Designing an antibody Fv against maltokinase

The target is maltokinase, or a portion of it, and the site is a mostly helical surface of charged and aromatic side chains.

Target sequence: MPQPAVRDVAGMLRSFDYAGRSVDPRQPDWAVRCRAAYCSGYGEAAGRDPRTEPVLLRAYETDKAVYEVLYEARHRPEWLPVPMAAVRRLATADPAA

Starting Fv: VH: QVQLQQSRAELARPGASVKMSCKASGYTFTSYSMQWVKQRPGQALEWIGYINPRSGNSKNNQKFKDKATLTADKSSSTAYMQLSSLTSDDSAVYYCARPGPDDSYWGQGTTLTVSS VL: DIVLTQSPAILSVTPGDSVSLSCRASQSIFKPLHWYQQRSHESPRLLITYASDRASGIPSRFSGNGSGTDFTLNINSVETEDFGMYFCQQDRSFPETFGGGTKLEIK

In silico complex, binder last:
């Protein structure tokens, strides 16, 4: 099933938000560019850009981001802003893109 | 290097209480919760609960609500678990663990034996 | 509480074999299913988080998949250091729970 690949991509997209916290000065475009570049590179290597299934990709990323909010609130509260920002971003998706 | 050093094996009588420790090093103690896990011989792991060392707040599995009390001392980077009203069912190895999304660090375990 | 049922209870193999270990949840947990290894006389070691994400330093012969209720840990080409106990764990629902374990032993 092609769905495991989209799930794995969604997980990697979450990693870029976390890595972006380490970028100094803060660069909000860094994670945006990394996510886009990763999907494009994946598409070239695997034959299909995961963004061609945008509803499914967004669902997987959102579920993981919500889990991260609960996890960080419990175990690493200093990291909570990272998944919170992701949930806000995913909740305000641009349908016209 | 992250290290969790747990206190020595305990031998206790039924009805007593014990307090075991988990000394943390190699990371910022107040930035992570500390979890506690029970393992009876030949049985699955049981999650006891966690404590946030910064706030002192803890949250336990309901099964351990009246059994285990979790505390932490920020100045010594040490987490504690007190087990009360001991019975033979409390005989187990107890682990402390510091969670993380990419890795998890566990102490070596403290063996508790409760006998008549 | 979510019950995690692992099967088989014991899996006897020869080094070099590839194996799959099953963990089934009593109700859907979507993805927060994690796998631990515990060698004899050692503390648990995290292998896989969130069904499929390999923990730091874990060899690529370990992989995980699944979602909802059915999860699998795969070990491609078992090595001698891989023998021991394997536990799944969920932290989607409070309280966190562990499976009963699968013992991987040499045939």
């Amino acid at each position: 099933m092609p769905q495991p690949a989209v799930r794995d991509v969604a997980g990697m997209l979450r990693s870029f938000d976390y890595a972006g916290r380490s970028v100094d000065p803060r660069q909000p475009d860094w994670a945006v560019r990394c996510r886009a570049a990763y999907c494009s590179g994946y598409g070239e290597a695997a034959g299909r850009d995961p963004r061609t299934e945008p509803v499914l990709l967004r669902a997987y990323e959102t579920d993981k981001a919500v889990y991260e909010v609960l996890y960080e609130a419990r175990h690493r509260p200093e990291w909570l802003p990272v998944p919170m920002a992701a949930v806000r971003r995913l909740a305000t998706a641009d349908p016209a893109a | 290097q992250v290290q969790l050093q747990q206190s020595r094996a305990e031998l206790a009588r039924p009805g007593a209480s014990v307090k075991m420790s988990c000394k943390a090093s190699g990371y910022t103690f107040t930035s992570y919760s500390m979890q506690w896990v029970k393992q009876r011989p030949g049985q699955a792991l049981e999650w006891i609960g966690y404590i946030n060392p910064r706030s002192g707040n803890s949250k336990n599995n309901q099964k351990f609500k009246d059994k285990a009390t979790l505390t932490a001392d920020k100045s010594s980077s040490t987490a504690y678990m007190q087990l009360s009203s001991l019975t033979s069912d409390d005989s187990a190895v107890y682990y402390c663990a510091r969670p993380g999304p990419d890795d998890s660090y566990w102490g070596q375990g403290t063996t508790l034996t409760v006998s008549s | 509480d979510i019950v995690l049922t692992q099967s088989p209870a014991i899996l006897s193999v020869t080094p070099g074999d590839s194996v799959s270990l099953s963990c089934r949840a009593s109700q859907s947990i979507f993805k927060p299913l994690h796998w631990y290894q515990q060698r004899s006389h050692e503390s648990p070691r995290l292998l896989i988080t969130y069904a499929s994400d390999r923990a730091s330093g874990i060899p690529s012969r370990f992989s995980g998949n699944g979602s909802g209720t059915d999860f699998t840990l795969n070990i491609n080409s078992v090595e001698t250091e891989d023998f021991g106990m394997y536990f799944c764990q969920q932290d989607r629902s409070f309280p966190e729970t562990f499976g009963g374990g699968t013992k991987l032993e040499i045939k």

All structures and outcomes here are computed predictions about the interface, not measurements. Antibody residues are labelled heavy or light and numbered sequentially along each chain; unlabelled residues are the target's.

Round 1. What does light Tyr50→Lys do in CDR-L2? Prediction: It is expected to reduce affinity greatly. The tyrosine lies against Lys64 and Tyr67, whereas the variant cannot be placed reliably. Lysine probably sacrifices aromatic packing while bringing positive charge near Lys64.

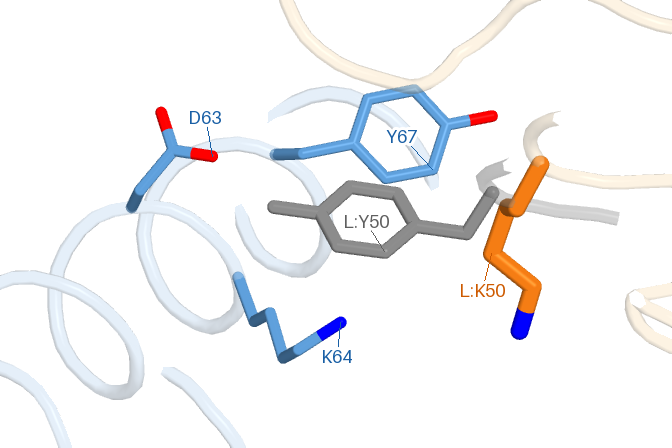
Light Tyr50→Lys, with the old side chain gray, the new one orange, and target Asp63, Lys64 and Tyr67 blue. Only one of the repeated predictions is pictured each time, with dashes for its possible hydrogen bonds; the text follows the consensus of the predictions, so the two can differ.

Round 2. How does heavy Tyr32→Leu/Pro99→Gln, spanning CDR-H1 and CDR-H3, fare? Prediction: The pair is expected to reduce affinity. The tyrosine rests on Arg76 and the proline on His75, but their replacements yield no dependable structure. Losing the aromatic face or the proline's rigidity could be responsible.

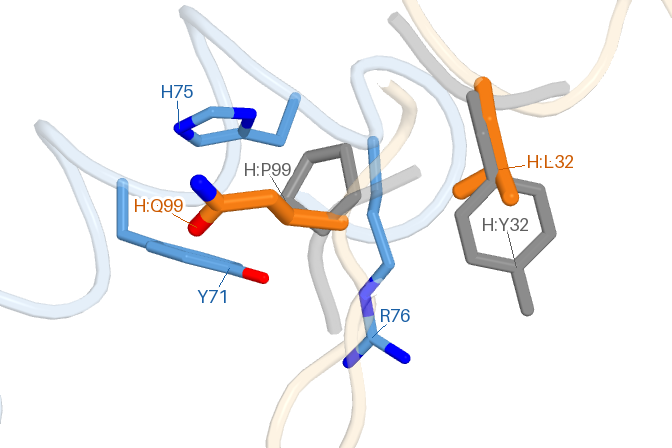
Heavy Tyr32→Leu/Pro99→Gln with target Tyr71, His75 and Arg76.

Round 3. What follows from light His34→Phe in CDR-L1? Prediction: Reduced affinity is expected. The histidine only grazes Tyr67, which explains little, and the variant's placement is uncertain. The smaller, polar ring may help support neighbouring loops.

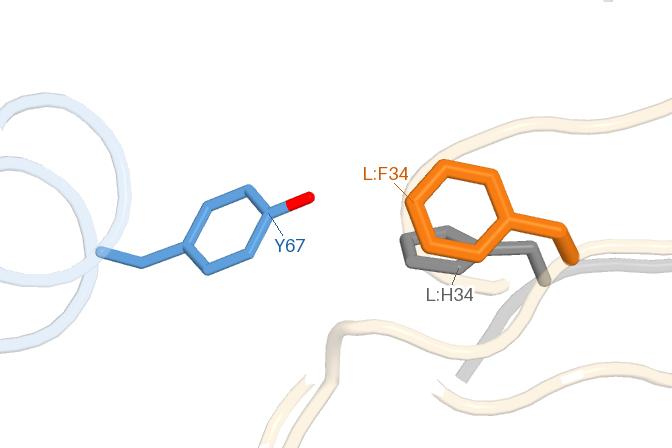
Light His34→Phe with target Tyr67.

Round 4. What about heavy Ser33→Pro in CDR-H1? Prediction: This is expected to reduce affinity sharply. Serine nestles against His75 and hydrogen-bonds to it, including backbone to backbone. Proline lacks both a hydroxyl and a backbone NH, which may explain why no convincing complex emerges.

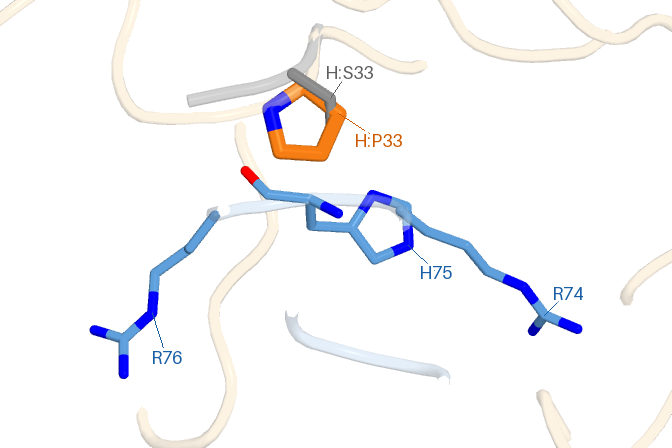
Heavy Ser33→Pro, laid onto the earlier design's pose, with target Arg74, His75 and Arg76.

Round 5. What happens with heavy Tyr32→Leu/Asn52→Trp? Prediction: A large reduction in affinity is expected. Originally the tyrosine meets Arg76 and the CDR-H2 asparagine brushes Pro77; the new contacts are unresolved. Tryptophan may crowd this spot, though neither change is tested alone.

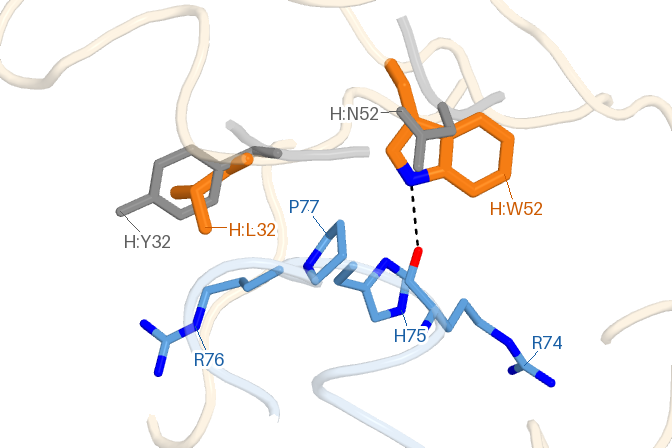
Heavy Tyr32→Leu/Asn52→Trp with target Arg74, His75, Arg76 and Pro77.

Round 6. How does heavy Arg54→Leu in CDR-H2 compare? Prediction: Affinity is expected to stay about the same. A salt bridge to Glu78 disappears and leucine finds no lasting contact, suggesting that the bridge adds little, as is common for exposed ion pairs. The change is not kept.

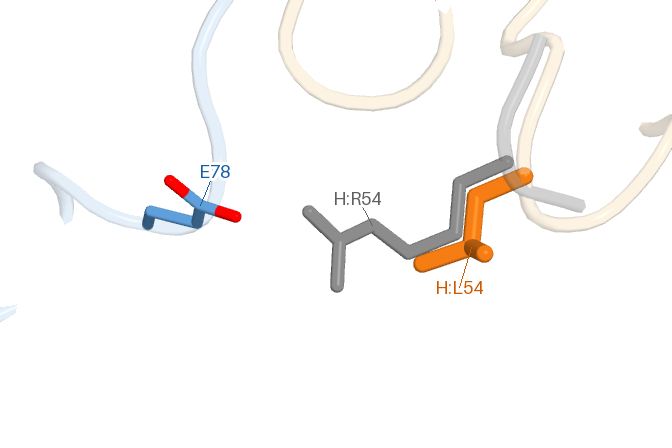
Heavy Arg54→Leu with target Glu78.

Round 7. What does heavy Ser33→Gly do? Prediction: It is expected to reduce affinity greatly. Serine's hold on His75 gives way to an uncertain arrangement. Glycine can still form backbone hydrogen bonds, so the serine side chain, or the backbone shape it favors, probably matters.

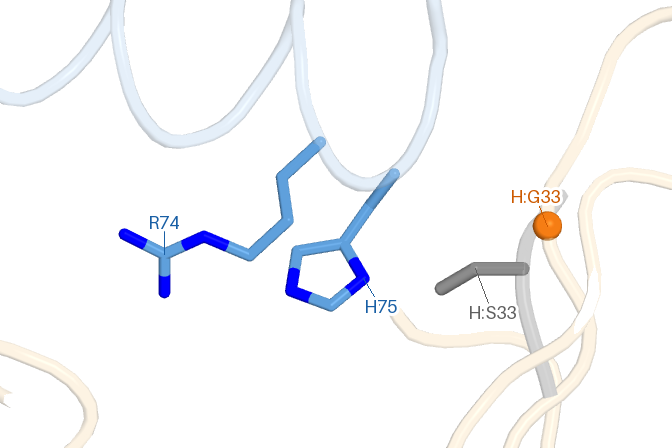
Heavy Ser33→Gly with target Arg74 and His75.

Round 8. What comes of heavy Ser33→Ala/light Pro32→Phe? Prediction: Together they are expected to reduce affinity steeply. The serine engages His75 and the CDR-L1 proline leans on Tyr67, while the variant has no trustworthy placement. The missing hydroxyl, the bulky phenyl ring or both could be to blame.

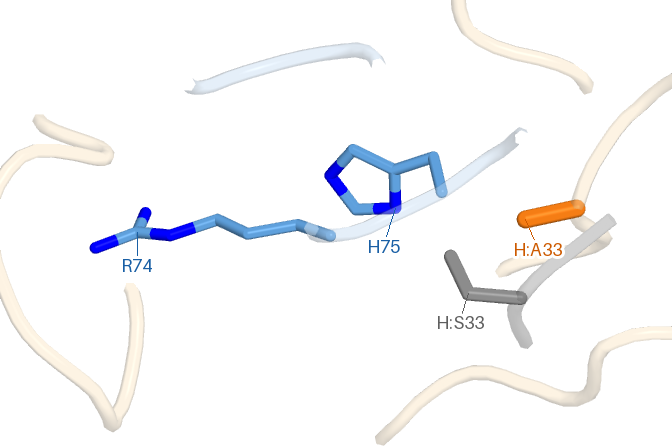
Heavy Ser33→Ala with target Arg74 and His75.

Round 9. How does light Ser52→Ile in CDR-L2 fare? Prediction: Expected affinity is essentially unchanged. Serine has no consistent partner, whereas isoleucine touches Asp8, and light Phe94 meets Arg74. A hydrocarbon beside a carboxylate presumably offers little. The starting Fv remains the best design so far.

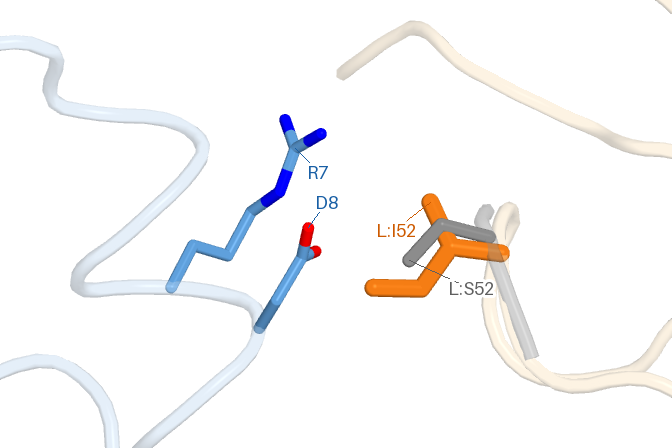
Light Ser52→Ile with target Arg7 and Asp8.

Round 10. What about heavy Pro101→Leu in CDR-H3? Prediction: The change is expected to enhance affinity. Proline rests on Arg76, but leucine reaches Tyr18, Glu68 and Tyr71, plausibly burying its branched hydrocarbon against the aromatic rings. Elsewhere, light Tyr50 gains a hydrogen bond to the Asp63 backbone, while light Arg92 loses its salt bridge to that residue and heavy Gln35 leaves His75. The leucine is carried forward.

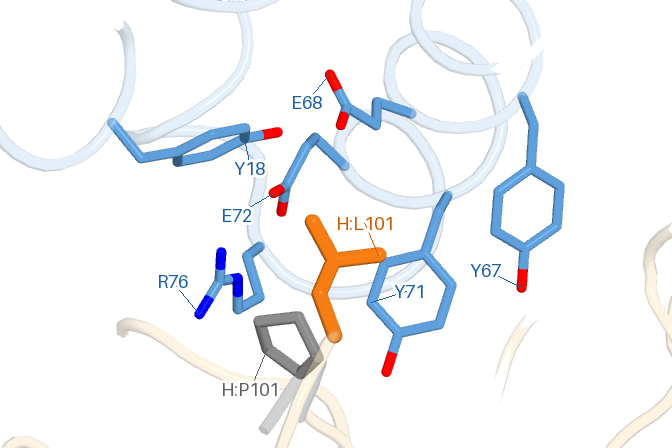
Heavy Pro101→Leu with target Tyr18, Glu68, Tyr71 and Arg76.

Round 11. What follows from heavy Ser58→Thr/light Tyr50→Trp? Prediction: Affinity is expected to hold level with the best design so far. Neither residue at heavy 58 steadily touches the target. Tryptophan preserves packing against Lys64 and Tyr67 but gives up tyrosine's hydrogen bonding to Asp63, perhaps an even trade for a broader ring. The pair is set aside.

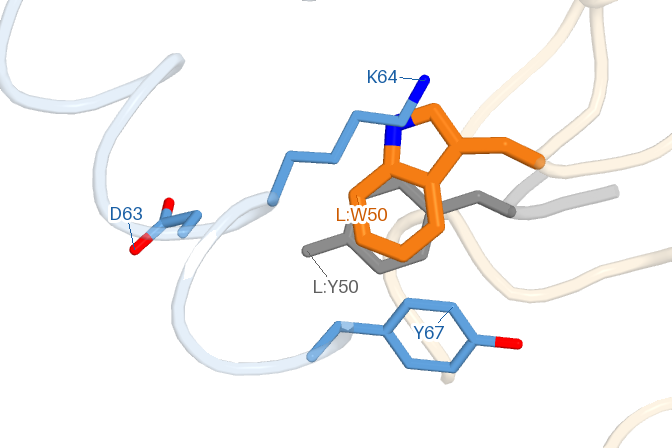
Light Tyr50→Trp with target Asp63, Lys64 and Tyr67.

Round 12. What happens with heavy Ser33→Leu/light Phe30→His? Prediction: Greatly reduced affinity is expected. Beforehand, the serine bonds to His75 and the CDR-L1 phenylalanine contacts Asp63; afterwards, the complex cannot be modelled with confidence. Another lost hydroxyl fits the earlier results at heavy 33, although the histidine may contribute.

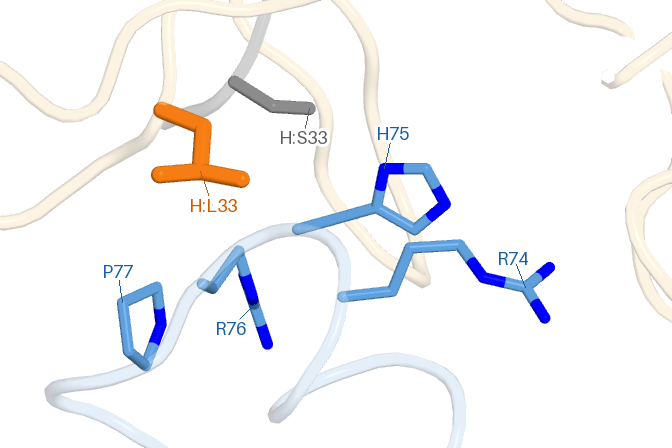
Heavy Ser33→Leu with target Arg74, His75, Arg76 and Pro77.

Round 13. How does light Tyr50→Trp/Asp53→Glu in CDR-L2 compare? Prediction: This pair is expected to enhance affinity. Tryptophan again covers Lys64 and Tyr67 without bonding to Asp63, and glutamate maintains aspartate's salt bridge to Lys64. Light Phe30 and light Ser67 also gain contacts with Arg7. Comparison with round 11 suggests that the longer acid helps, possibly only alongside tryptophan. Both changes are kept.

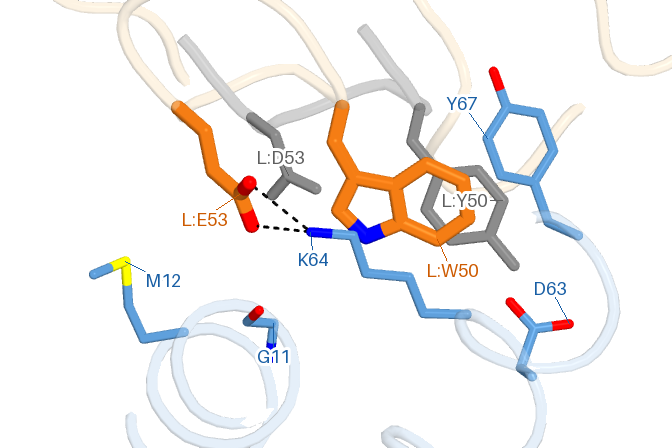
Light Tyr50→Trp/Asp53→Glu with target Asp63, Lys64 and Tyr67.

Round 14. What does light Phe30→Glu/Lys31→Arg do in CDR-L1? Prediction: Enhanced affinity is expected. Glutamate abandons phenylalanine's contacts with Arg7, Tyr60 and Asp63. Where lysine skims Asp8, arginine lies against Arg7 despite their like charges. Light Trp50 adds contact with Asp63, and light Phe94 with Arg74. Arginines can stack their flat ends, but these contacts do not clearly explain the gain. Both changes are carried forward.

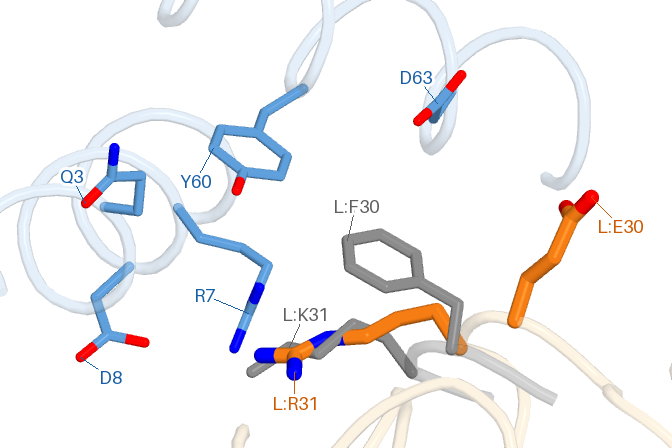
Light Phe30→Glu/Lys31→Arg with target Arg7, Asp8, Tyr60 and Asp63.

Round 15. What comes of heavy Gly100→Asp/light Pro32→Arg? Prediction: The combination is expected to reduce affinity. In CDR-H3, aspartate retains glycine's backbone hydrogen bond to Tyr71 and adds a salt bridge to Arg76; arginine, like proline, contacts Tyr67. However, heavy Tyr50 parts from Arg74, and light Ser52 loses a hydrogen bond to Asp8. Replacing glycine and proline may reshape the loops at a cost exceeding the bridge's benefit. Neither change is kept.

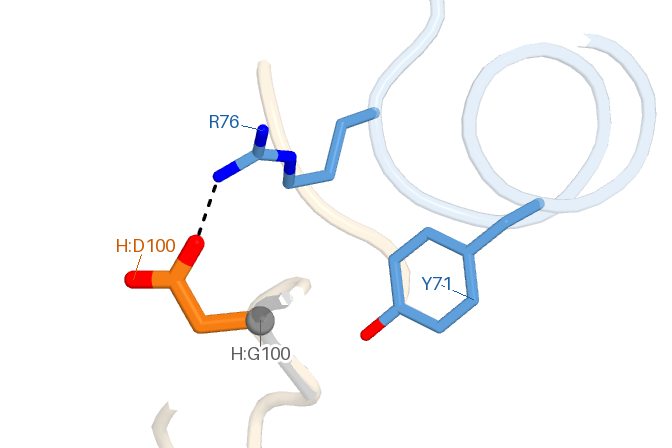
Heavy Gly100→Asp with target Tyr71 and Arg76.

The best design overall comes from round 14 and combines heavy Pro101→Leu with light Phe30→Glu/Lys31→Arg/Tyr50→Trp/Asp53→Glu. Its interface is confidently modelled, and its predicted affinity is far better than the starting Fv's.

Final Fv: VH: QVQLQQSRAELARPGASVKMSCKASGYTFTSYSMQWVKQRPGQALEWIGYINPRSGNSKNNQKFKDKATLTADKSSSTAYMQLSSLTSDDSAVYYCARPGLDDSYWGQGTTLTVSS VL: DIVLTQSPAILSVTPGDSVSLSCRASQSIERPLHWYQQRSHESPRLLITWASERASGIPSRFSGNGSGTDFTLNINSVETEDFGMYFCQQDRSFPETFGGGTKLEIK

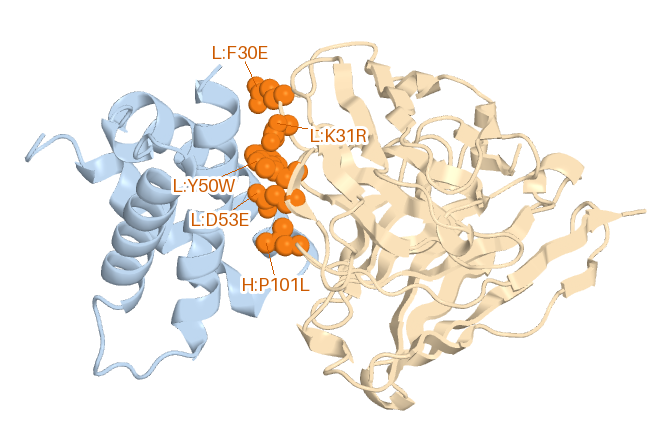
The whole final complex, with the target pale blue, the binder pale orange and side chains that differ from the start as orange spheres.

For this target, the predictions favor a small hydrogen-bonding serine at heavy 33 facing His75, a hydrophobic leucine at heavy 101 reaching Tyr18 and Tyr71, and an aromatic ring at light 50 over Lys64 and Tyr67. Tryptophan there fares best with glutamate at light 53 bridging to Lys64. Light Glu30 and light Arg31 are supported only as a pair.

They disfavor replacing heavy Ser33, or placing lysine at light 50 or phenylalanine at light 34. Heavy Tyr32, Asn52, Pro99 and Gly100, and light Pro32, also seem best retained, though that evidence comes from combined changes. Salt bridges alone are a poor guide: losing the one to Glu78 leaves predicted affinity about level, and the design gaining one to Arg76 fares worse.